The binder covered a surface made mostly of β-strands on a Fis family transcriptional regulator from Actinomycetota, whose sequence here may be a single domain. Valines and alanines lay along these strands, with charged and polar residues beside them and in the adjoining loops. The binder, a 93-residue miniprotein, faced them with its third and fourth helices.

Target sequence: MPERDPLVELLDEGRAGAGRVARARERALRQAAEEEASLAGTLVDLAERGSRVVVRTETGRAHAGVVEGVGGDYCVVRSDTGVAAHLRLAAVTTVRPSPGERHAPASGDRVAAADTLLVEALGRVAHQRPDVALVTRGGDVVVGTLRAVGADVVTVWPGPGPGTEGPCYVAADAITEALIEP

Starting binder sequence: PSEKRKIAIKAIREGIEQLEKFLKGEVSKKSAQDAVGEAVRKVYAVGERELSNIAHLLDVYNTDLFNSDDPAYANFIAKIMIRYLEELLSKLQ

Predicted complex (target, then binder):
Amino acid sequence: MPERDPLVELLDEGRAGAGRVARARERALRQAAEEEASLAGTLVDLAERGSRVVVRTETGRAHAGVVEGVGGDYCVVRSDTGVAAHLRLAAVTTVRPSPGERHAPASGDRVAAADTLLVEALGRVAHQRPDVALVTRGGDVVVGTLRAVGADVVTVWPGPGPGTEGPCYVAADAITEALIEP
Amino acid sequence: PSEKRKIAIKAIREGIEQLEKFLKGEVSKKSAQDAVGEAVRKVYAVGERELSNIAHLLDVYNTDLFNSDDPAYANFIAKIMIRYLEELLSKLQ
Repeated sequence: MPERDPLVELLDEGRAGAGRVARARERALRQAAEEEASLAGTLVDLAERGSRVVVRTETGRAHAGVVEGVGGDYCVVRSDTGVAAHLRLAAVTTVRPSPGERHAPASGDRVAAADTLLVEALGRVAHQRPDVALVTRGGDVVVGTLRAVGADVVTVWPGPGPGTEGPCYVAADAITEALIEP
Repeated sequence: PSEKRKIAIKAIREGIEQLEKFLKGEVSKKSAQDAVGEAVRKVYAVGERELSNIAHLLDVYNTDLFNSDDPAYANFIAKIMIRYLEELLSKLQ
């Protein structure tokens, strides 16, 4: 074994030991954050980092974009071109980074920034009569103009104006996904 | 200013045309999907990060949303996909 100056060897051992302690502490901190993670907290962290993600829902649909916000029971994934997907958190199955994105692992222990509910978010935009596509838990799809949002019912007119087909009434708590044209 | 940009522009225009024909009932969903997929691949080949990020979202719409067997939903998604192709075209020109 090559012999070295004892002082150099002691300093090398100290540096190696400090490195091992630092790496062990980093692993422990990461594990603790992961054990306290929630889906909402993970999405808040991704939104704050501006990370592009693909979010898949229980109906098998995938939505790619940036997490714009997280409410009490939903999140918004927005494309660079402005289409917003409002996704019920309970219906989200996976969140993955978009291909080609470089990410540090999300902490996941963040608290959701707002307590707004999906039904309230839809109510806010309904006076603009936007075009929407709604998907329900059962996989039913409702496409049309968002006409009205009550306490627990969403009204969609399936044509470009009133009077072509009757309205469709959608139970608000059944909606897993809402695509809204800006 | 490359040949790759010209190829991408052509593929994007074909994608738009096929989606418009799909909305009129003139081509199949698969034909429109294939044209959009080709446009996505040609945009990736340009190699510009901003364009590739938009192309990735378009690809997700094309493979995971447009593949719906609900005709009204597929039409809704097709209109969105046309907007994304038009945005890509604007950035390439």

All structures and outcomes below were computed by a structure prediction model, and real binding may differ.

## Trial 1: Phe76 to Leu

Binder Phe76, on helix 4, was mutated to Leu. Its ring had rested against target Asp131, Val132, Ala133, Val143, Leu179 and Glu181.

The variant came out far behind the starting design in the prediction and could not be placed reliably on the target. Leucine is hydrophobic too, but probably could not cover this broad patch as a flat ring did. The start remained the working design.

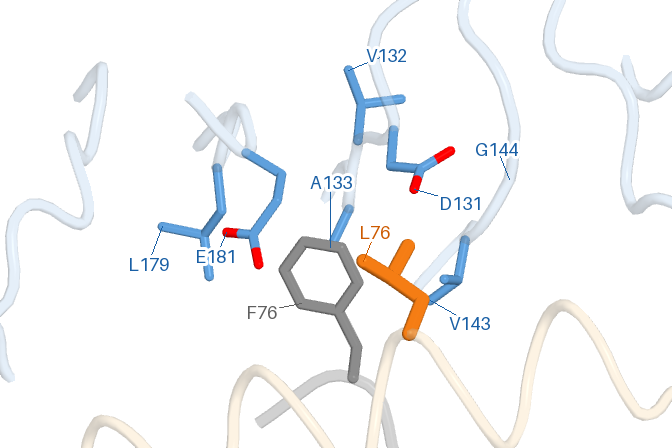
Phe76 to Leu near target Ala133, Val143 and Leu179, with the old side chain gray, the new one orange and target residues blue. Throughout, dashed lines are the polar contacts of just the one model drawn; the discussion ignores those that don't recur across predictions.

## Trial 2: His56 to Asp, Asp69 to Gln

On binder helix 3, His56, which touched target Pro99, became Asp. Binder Asp69, a loop residue without a consistent contact, became Gln.

The pair gave a predicted loss and an uncertain binding position. A carboxylate may suit the nonpolar proline ring poorly, though neither mutation was tested alone.

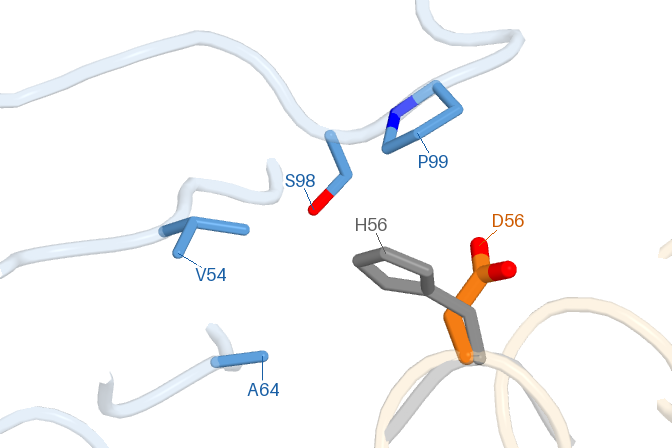
His56 to Asp, overlaid on the earlier design's pose, near target Val54 and Pro99.

## Trial 3: Phe76 to Ile, Ile80 to Thr

Binder helix 4 received Phe76 to Ile and Ile80 to Thr. The ring had covered the patch around target Ala133, and Ile80 had leaned on target Val83.

A large predicted loss followed, with no dependable docking. Both mutations reduced nonpolar surface, and losing the ring was a plausible contributor given trial 1.

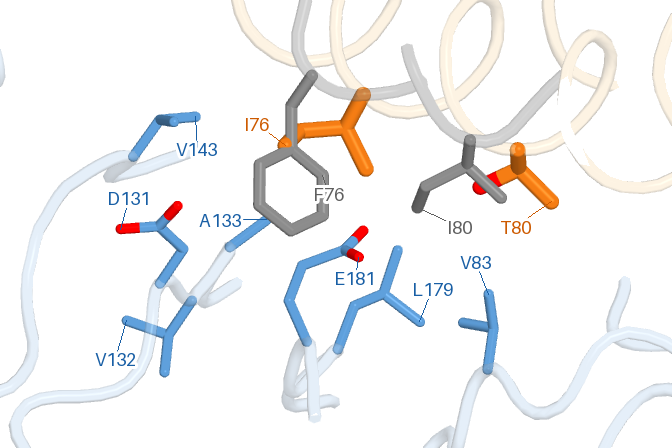
Phe76 to Ile and Ile80 to Thr, with target Val83, Ala133, Val143 and Leu179.

## Trial 4: Leu65 to Lys, Tyr73 to Ile

Binder Leu65, on helix 3 against target Arg61 and His63, was changed to Lys. Binder Tyr73, on helix 4 against target Arg61, Ala133, Val141 and Val143, was changed to Ile.

The prediction put this variant behind and left its placement unresolved. Lysine may have been repelled by target Arg61, or isoleucine may have lacked the tyrosine's reach.

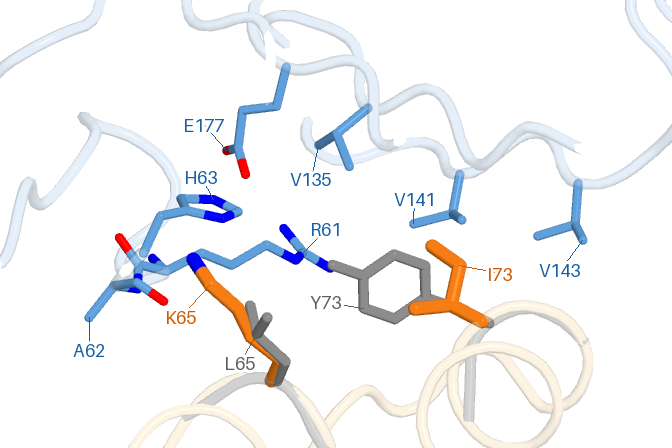
Leu65 to Lys and Tyr73 to Ile, overlaid on the earlier design's pose, near target Arg61, His63 and Val141.

## Trial 5: Ser68 to Glu

In the binder loop between helices 3 and 4, Ser68 was replaced by Glu. The serine had only grazed target Arg61.

The result was a predicted loss. Glutamate might have been expected to pair with the arginine, but no trustworthy arrangement emerged, and the contacts did not explain why.

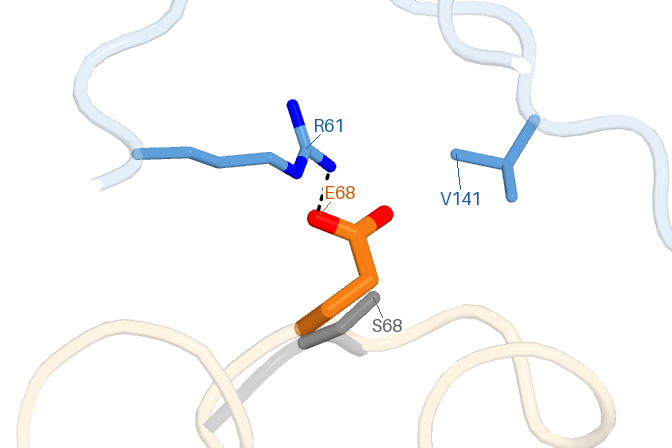
Ser68 to Glu beside target Arg61 and Val141.

## Trial 6: Asp64 to Asn

Binder Asp64, on helix 3, became Asn. It had formed a salt bridge with target Arg56 and touched target Ala62.

This variant came out ahead in the prediction and became the working design. Asn64 kept the alanine contact without the salt bridge. A neutral amide may be easier to shield from water against a strand, but the contacts alone did not account for the gain.

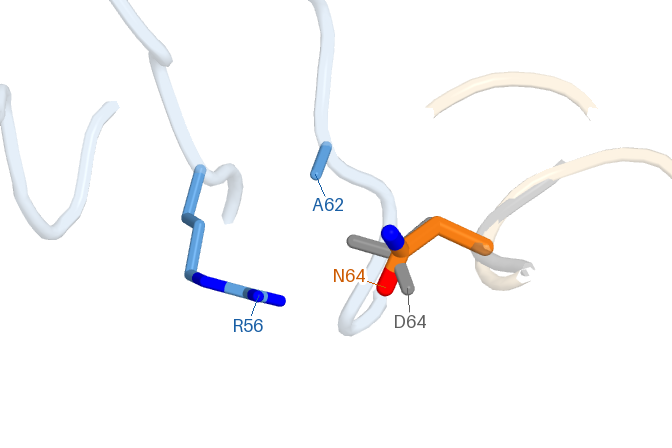
Asp64 to Asn with target Arg56 and Ala62.

## Trial 7: Val60 to Ile, Asn64 to Met

Binder helix 3 took Val60 to Ile and Asn64 to Met. Both old residues had touched target Ala62, and the valine also met target Ala64.

The predicted loss was large, and the binder had no well-defined position. Alanines let a helix approach closely, so either larger side chain could have crowded the fit.

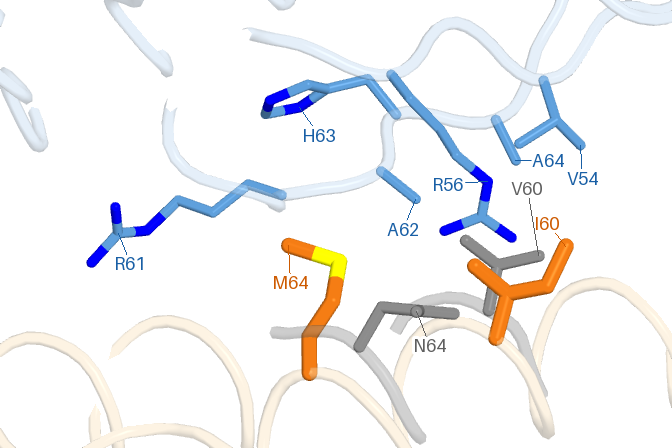
Val60 to Ile and Asn64 to Met, facing target Ala62, His63 and Ala64.

## Trial 8: Val60 to Glu

Binder Val60, seated over target Ala62 and Ala64, was next mutated alone, to Glu.

In the prediction it fell far behind the working design, with no reliable placement. The alanines' methyl groups offer a carboxylate no partner, so burying this longer, charged residue was probably costly.

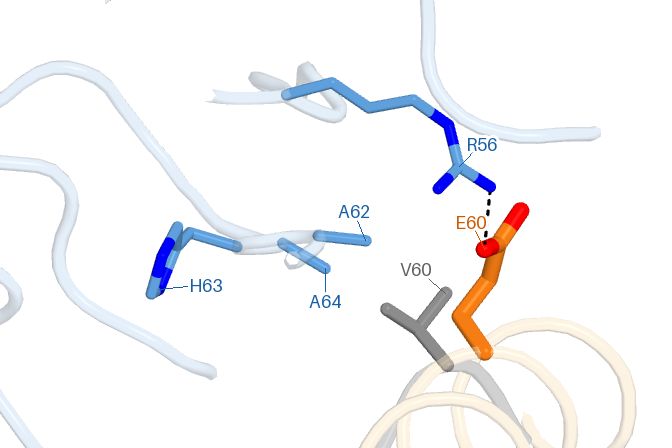
Val60 to Glu near target Arg56, Ala62 and Ala64.

## Trial 9: Leu57 to Lys

Lys replaced binder Leu57, a helix 3 residue lying against target Ala64.

This brought a large predicted loss. Lys57 kept that contact and formed a salt bridge with target Asp80, while binder Arg49 gained a hydrogen bond to the backbone of target Gly100. However, the lysine also sat close to target Arg52, and repulsion between the positive charges may have outweighed these additions.

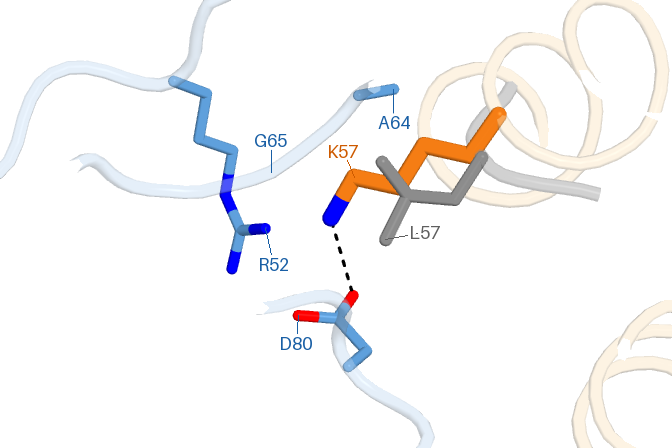
Leu57 to Lys among target Arg52, Ala64 and Asp80.

## Trial 10: Tyr84 to Phe

Binder Tyr84, on helix 4, became Phe. In the working design it had hydrogen-bonded to target Ser79 and touched target Thr81.

The two designs were about level in the prediction, and Tyr84 stayed. Phe84 lost the hydrogen bond but met target Thr81 and Val83. On binder helix 3, Leu57 and Val60 gained contacts while Asn64 and Leu65 lost some, so the changes may have balanced.

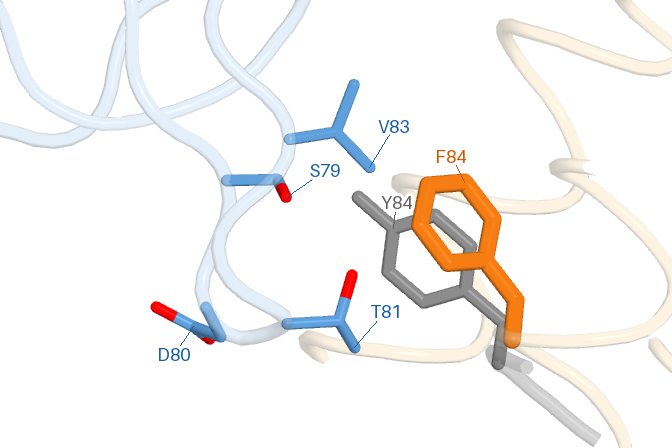
Tyr84 to Phe with target Ser79, Thr81 and Val83.

## Trial 11: Ile54 to Val, Tyr61 to Asp

Binder helix 3 received Ile54 to Val and Tyr61 to Asp. The isoleucine had brushed target Asp80, and the tyrosine had just reached target Ser79 and Val83.

Together they came out behind in the prediction. Val54 kept its faint contact, Asp61 found no regular partner, and binder Asn64 and Leu65 lost their contacts along target Arg61 to His63. The helix may have shifted, though either mutation could have been responsible.

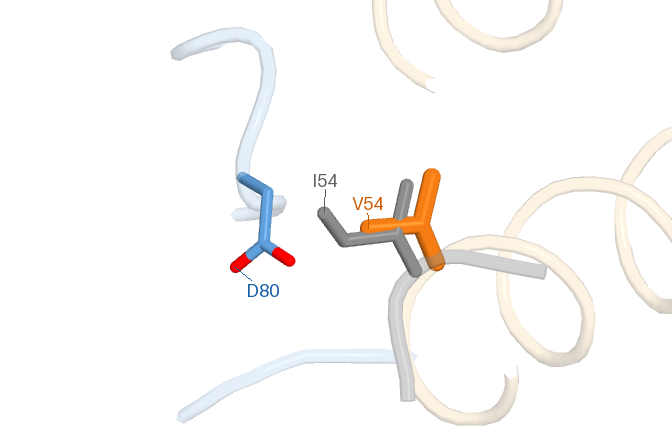
Ile54 to Val beside target Asp80.

## Trial 12: Leu57 to Gln, Tyr84 to His

Binder Leu57, which touched target Ala64, became Gln. Binder Tyr84, hydrogen-bonded to target Ser79 and resting on Thr81, became His.

The predicted gain was large, and this variant became the working design. Gln57 touched target Ala64 and Ser79 and hydrogen-bonded to the side chain and backbone of target Asp80. His84 hydrogen-bonded to target Ser79 and Thr81. Binder Ile54, Tyr73 and Ile80 also gained contacts, while Asn64 and Leu65 lost some.

Both helices now made hydrogen bonds to the same polar stretch, a likely reason for the gain. Unlike lysine, glutamine could reach target Asp80 without bringing a positive charge near target Arg52. Neither mutation was isolated, so the credit belonged to the pair.

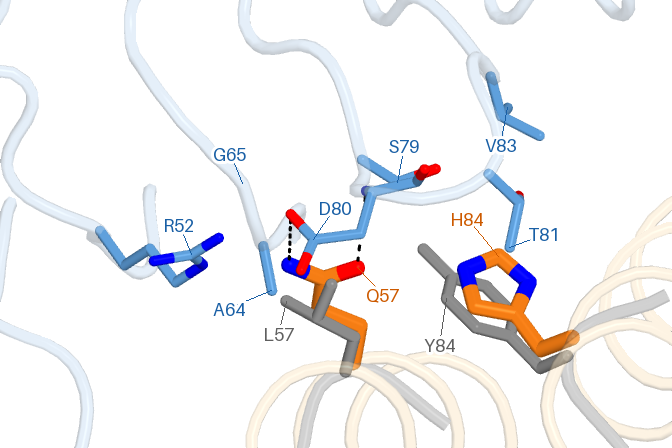
Leu57 to Gln and Tyr84 to His around target Ala64, Ser79, Asp80 and Thr81.

## Trial 13: Ile12 to Val, His56 to Phe

Binder Ile12, on helix 1 with no lasting target contact, became Val. Binder His56, against target Val54 and Pro99, became Phe.

The prediction was essentially unchanged, and neither mutation was kept. Phe56 held the old contacts and added target Ala64 and Ser98. Read alongside the Asp variant of trial 2, this suggested that either ring suited the site.

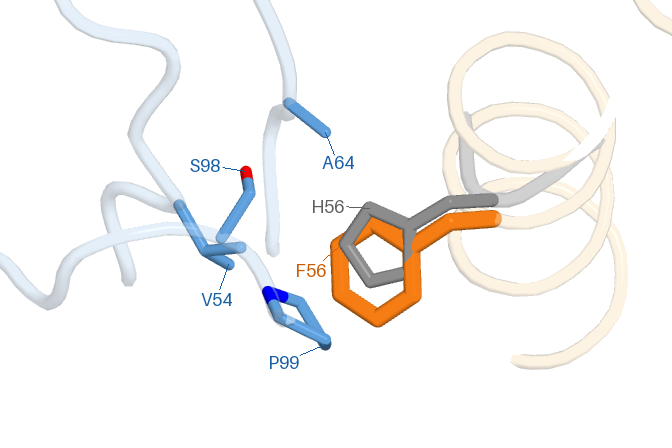
His56 to Phe with target Val54, Ala64, Ser98 and Pro99.

## Trial 14: Ile80 to Asn

Binder Ile80, now in contact with target Val83 and Glu181, was mutated to Asn.

The prediction placed the variant far behind. Asn80 touched only target Val83. Nearby, binder His84 lost its hydrogen bond to target Ser79, and binder Arg83 and Glu87 parted from target Pro182 and Thr81, respectively. The isoleucine's nonpolar bulk probably seated this part of helix 4, consistent with the Thr variant of trial 3.

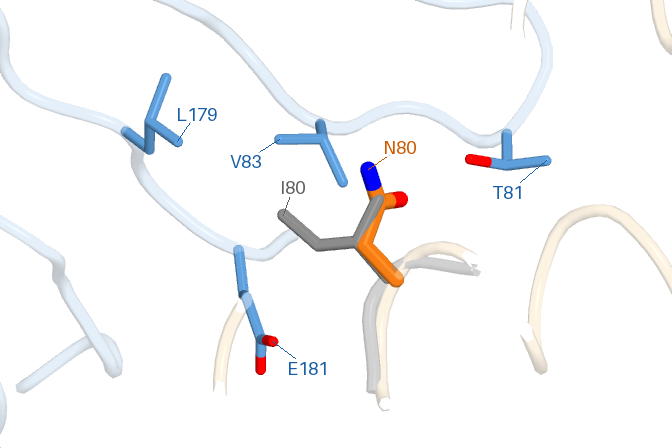
Ile80 to Asn near target Thr81, Val83 and Glu181.

## Trial 15: Ala72 to Ser, Glu87 to Gly

Binder helix 4 took Ala72 to Ser and Glu87 to Gly. The old residues had touched target Val143 and Thr81, respectively.

There was no clear predicted gain or loss, and the working design stood. Ser72 still met the valine, while Gly87 lost its contact. Binder Arg83 gained a hydrogen bond to the backbone of target Thr81, and binder Ile80 lost touch with target Glu181. Both mutated positions seemed peripheral.

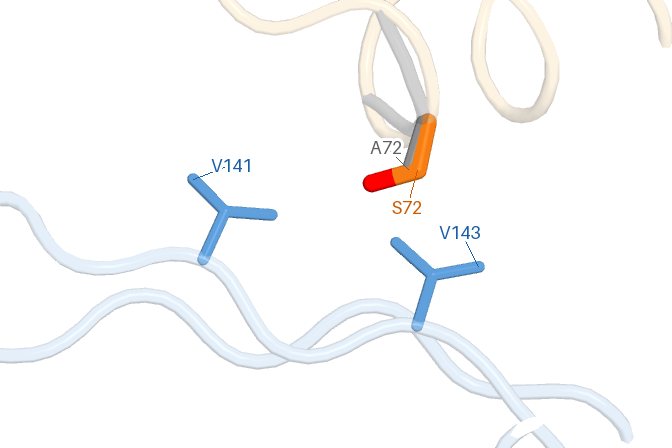
Ala72 to Ser beside target Val141 and Val143.

## Trial 16: Arg49 to His

On binder helix 3, Arg49 became His. The arginine had skimmed target loop residues Gly100 and Glu101.

The variant roughly tied in the prediction and was not carried forward. His49 made no persistent contact, suggesting that the arginine's light touch had contributed little.

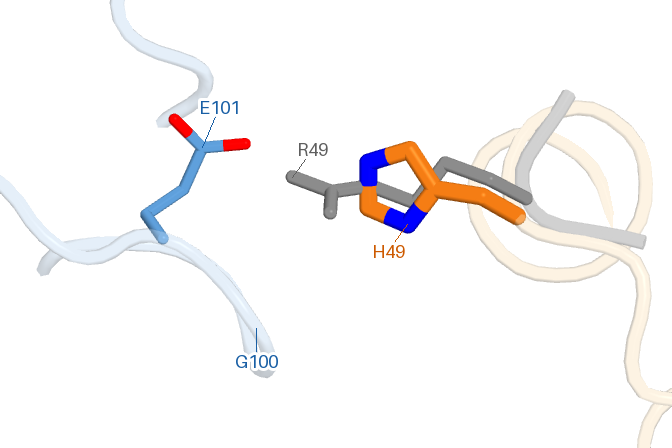
Arg49 to His near target Gly100 and Glu101.

## Trial 17: Asn64 to Asp

Binder Asn64 was returned to Asp. In the working design it touched target Arg61 and hydrogen-bonded to the backbone of target Ala62.

The prediction came out about even, and Asn64 stayed. Asp64 regained its salt bridge with target Arg56 and lay against Ala62. Binder Leu65 picked up target Arg61, while binder Tyr73 traded that residue for target Val143. The advantage of Asn in trial 6 thus appeared to depend on the rest of the interface.

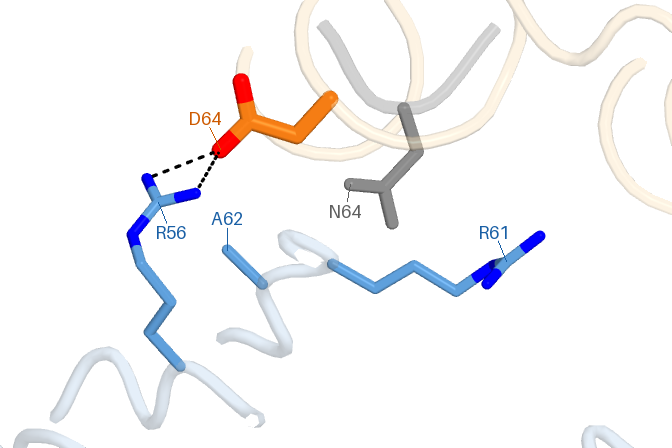
Asn64 to Asp with target Arg56, Arg61 and Ala62.

## The final design and what the predictions favored

The best design was that of trial 12, far ahead of the start in the prediction. It carried Leu57 to Gln, Asp64 to Asn and Tyr84 to His.

Final binder sequence: PSEKRKIAIKAIREGIEQLEKFLKGEVSKKSAQDAVGEAVRKVYAVGERELSNIAHQLDVYNTNLFNSDDPAYANFIAKIMIRHLEELLSKLQ

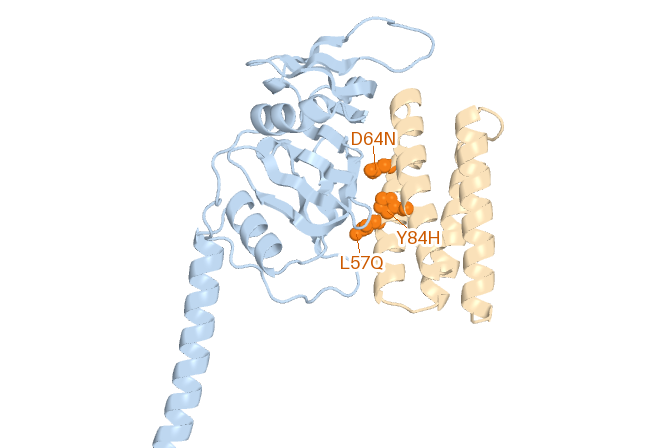
The whole final complex, with the target pale blue, the binder pale orange and side chains that differ from the start as orange spheres.

The predictions favored a binder with nonpolar anchors on the strands: an aromatic Phe76 over target Ala133, Val143 and Leu179, a hydrophobic Ile80 against target Val83, and a compact Val60 over target Ala62 and Ala64. Rings at binder positions 56 and 73 also seemed useful, though that evidence came from paired mutations. Facing target Ser79, Asp80 and Thr81, the favored combination was the hydrogen-bonding pair Gln57 and His84. With those present, binder position 64 accepted Asn or Asp, and positions 12, 49, 72 and 87 tolerated the mutations tried.

The predictions argued most clearly against replacing the binder's Phe76 with a smaller aliphatic residue, making position 80 polar, or putting Glu at 60 or Lys at 57, and less strongly against Glu at 68. Overall, they favored matching nonpolar side chains to the target's valines and alanines, and meeting its polar loop with hydrogen bonds while keeping positive charge away from target Arg52.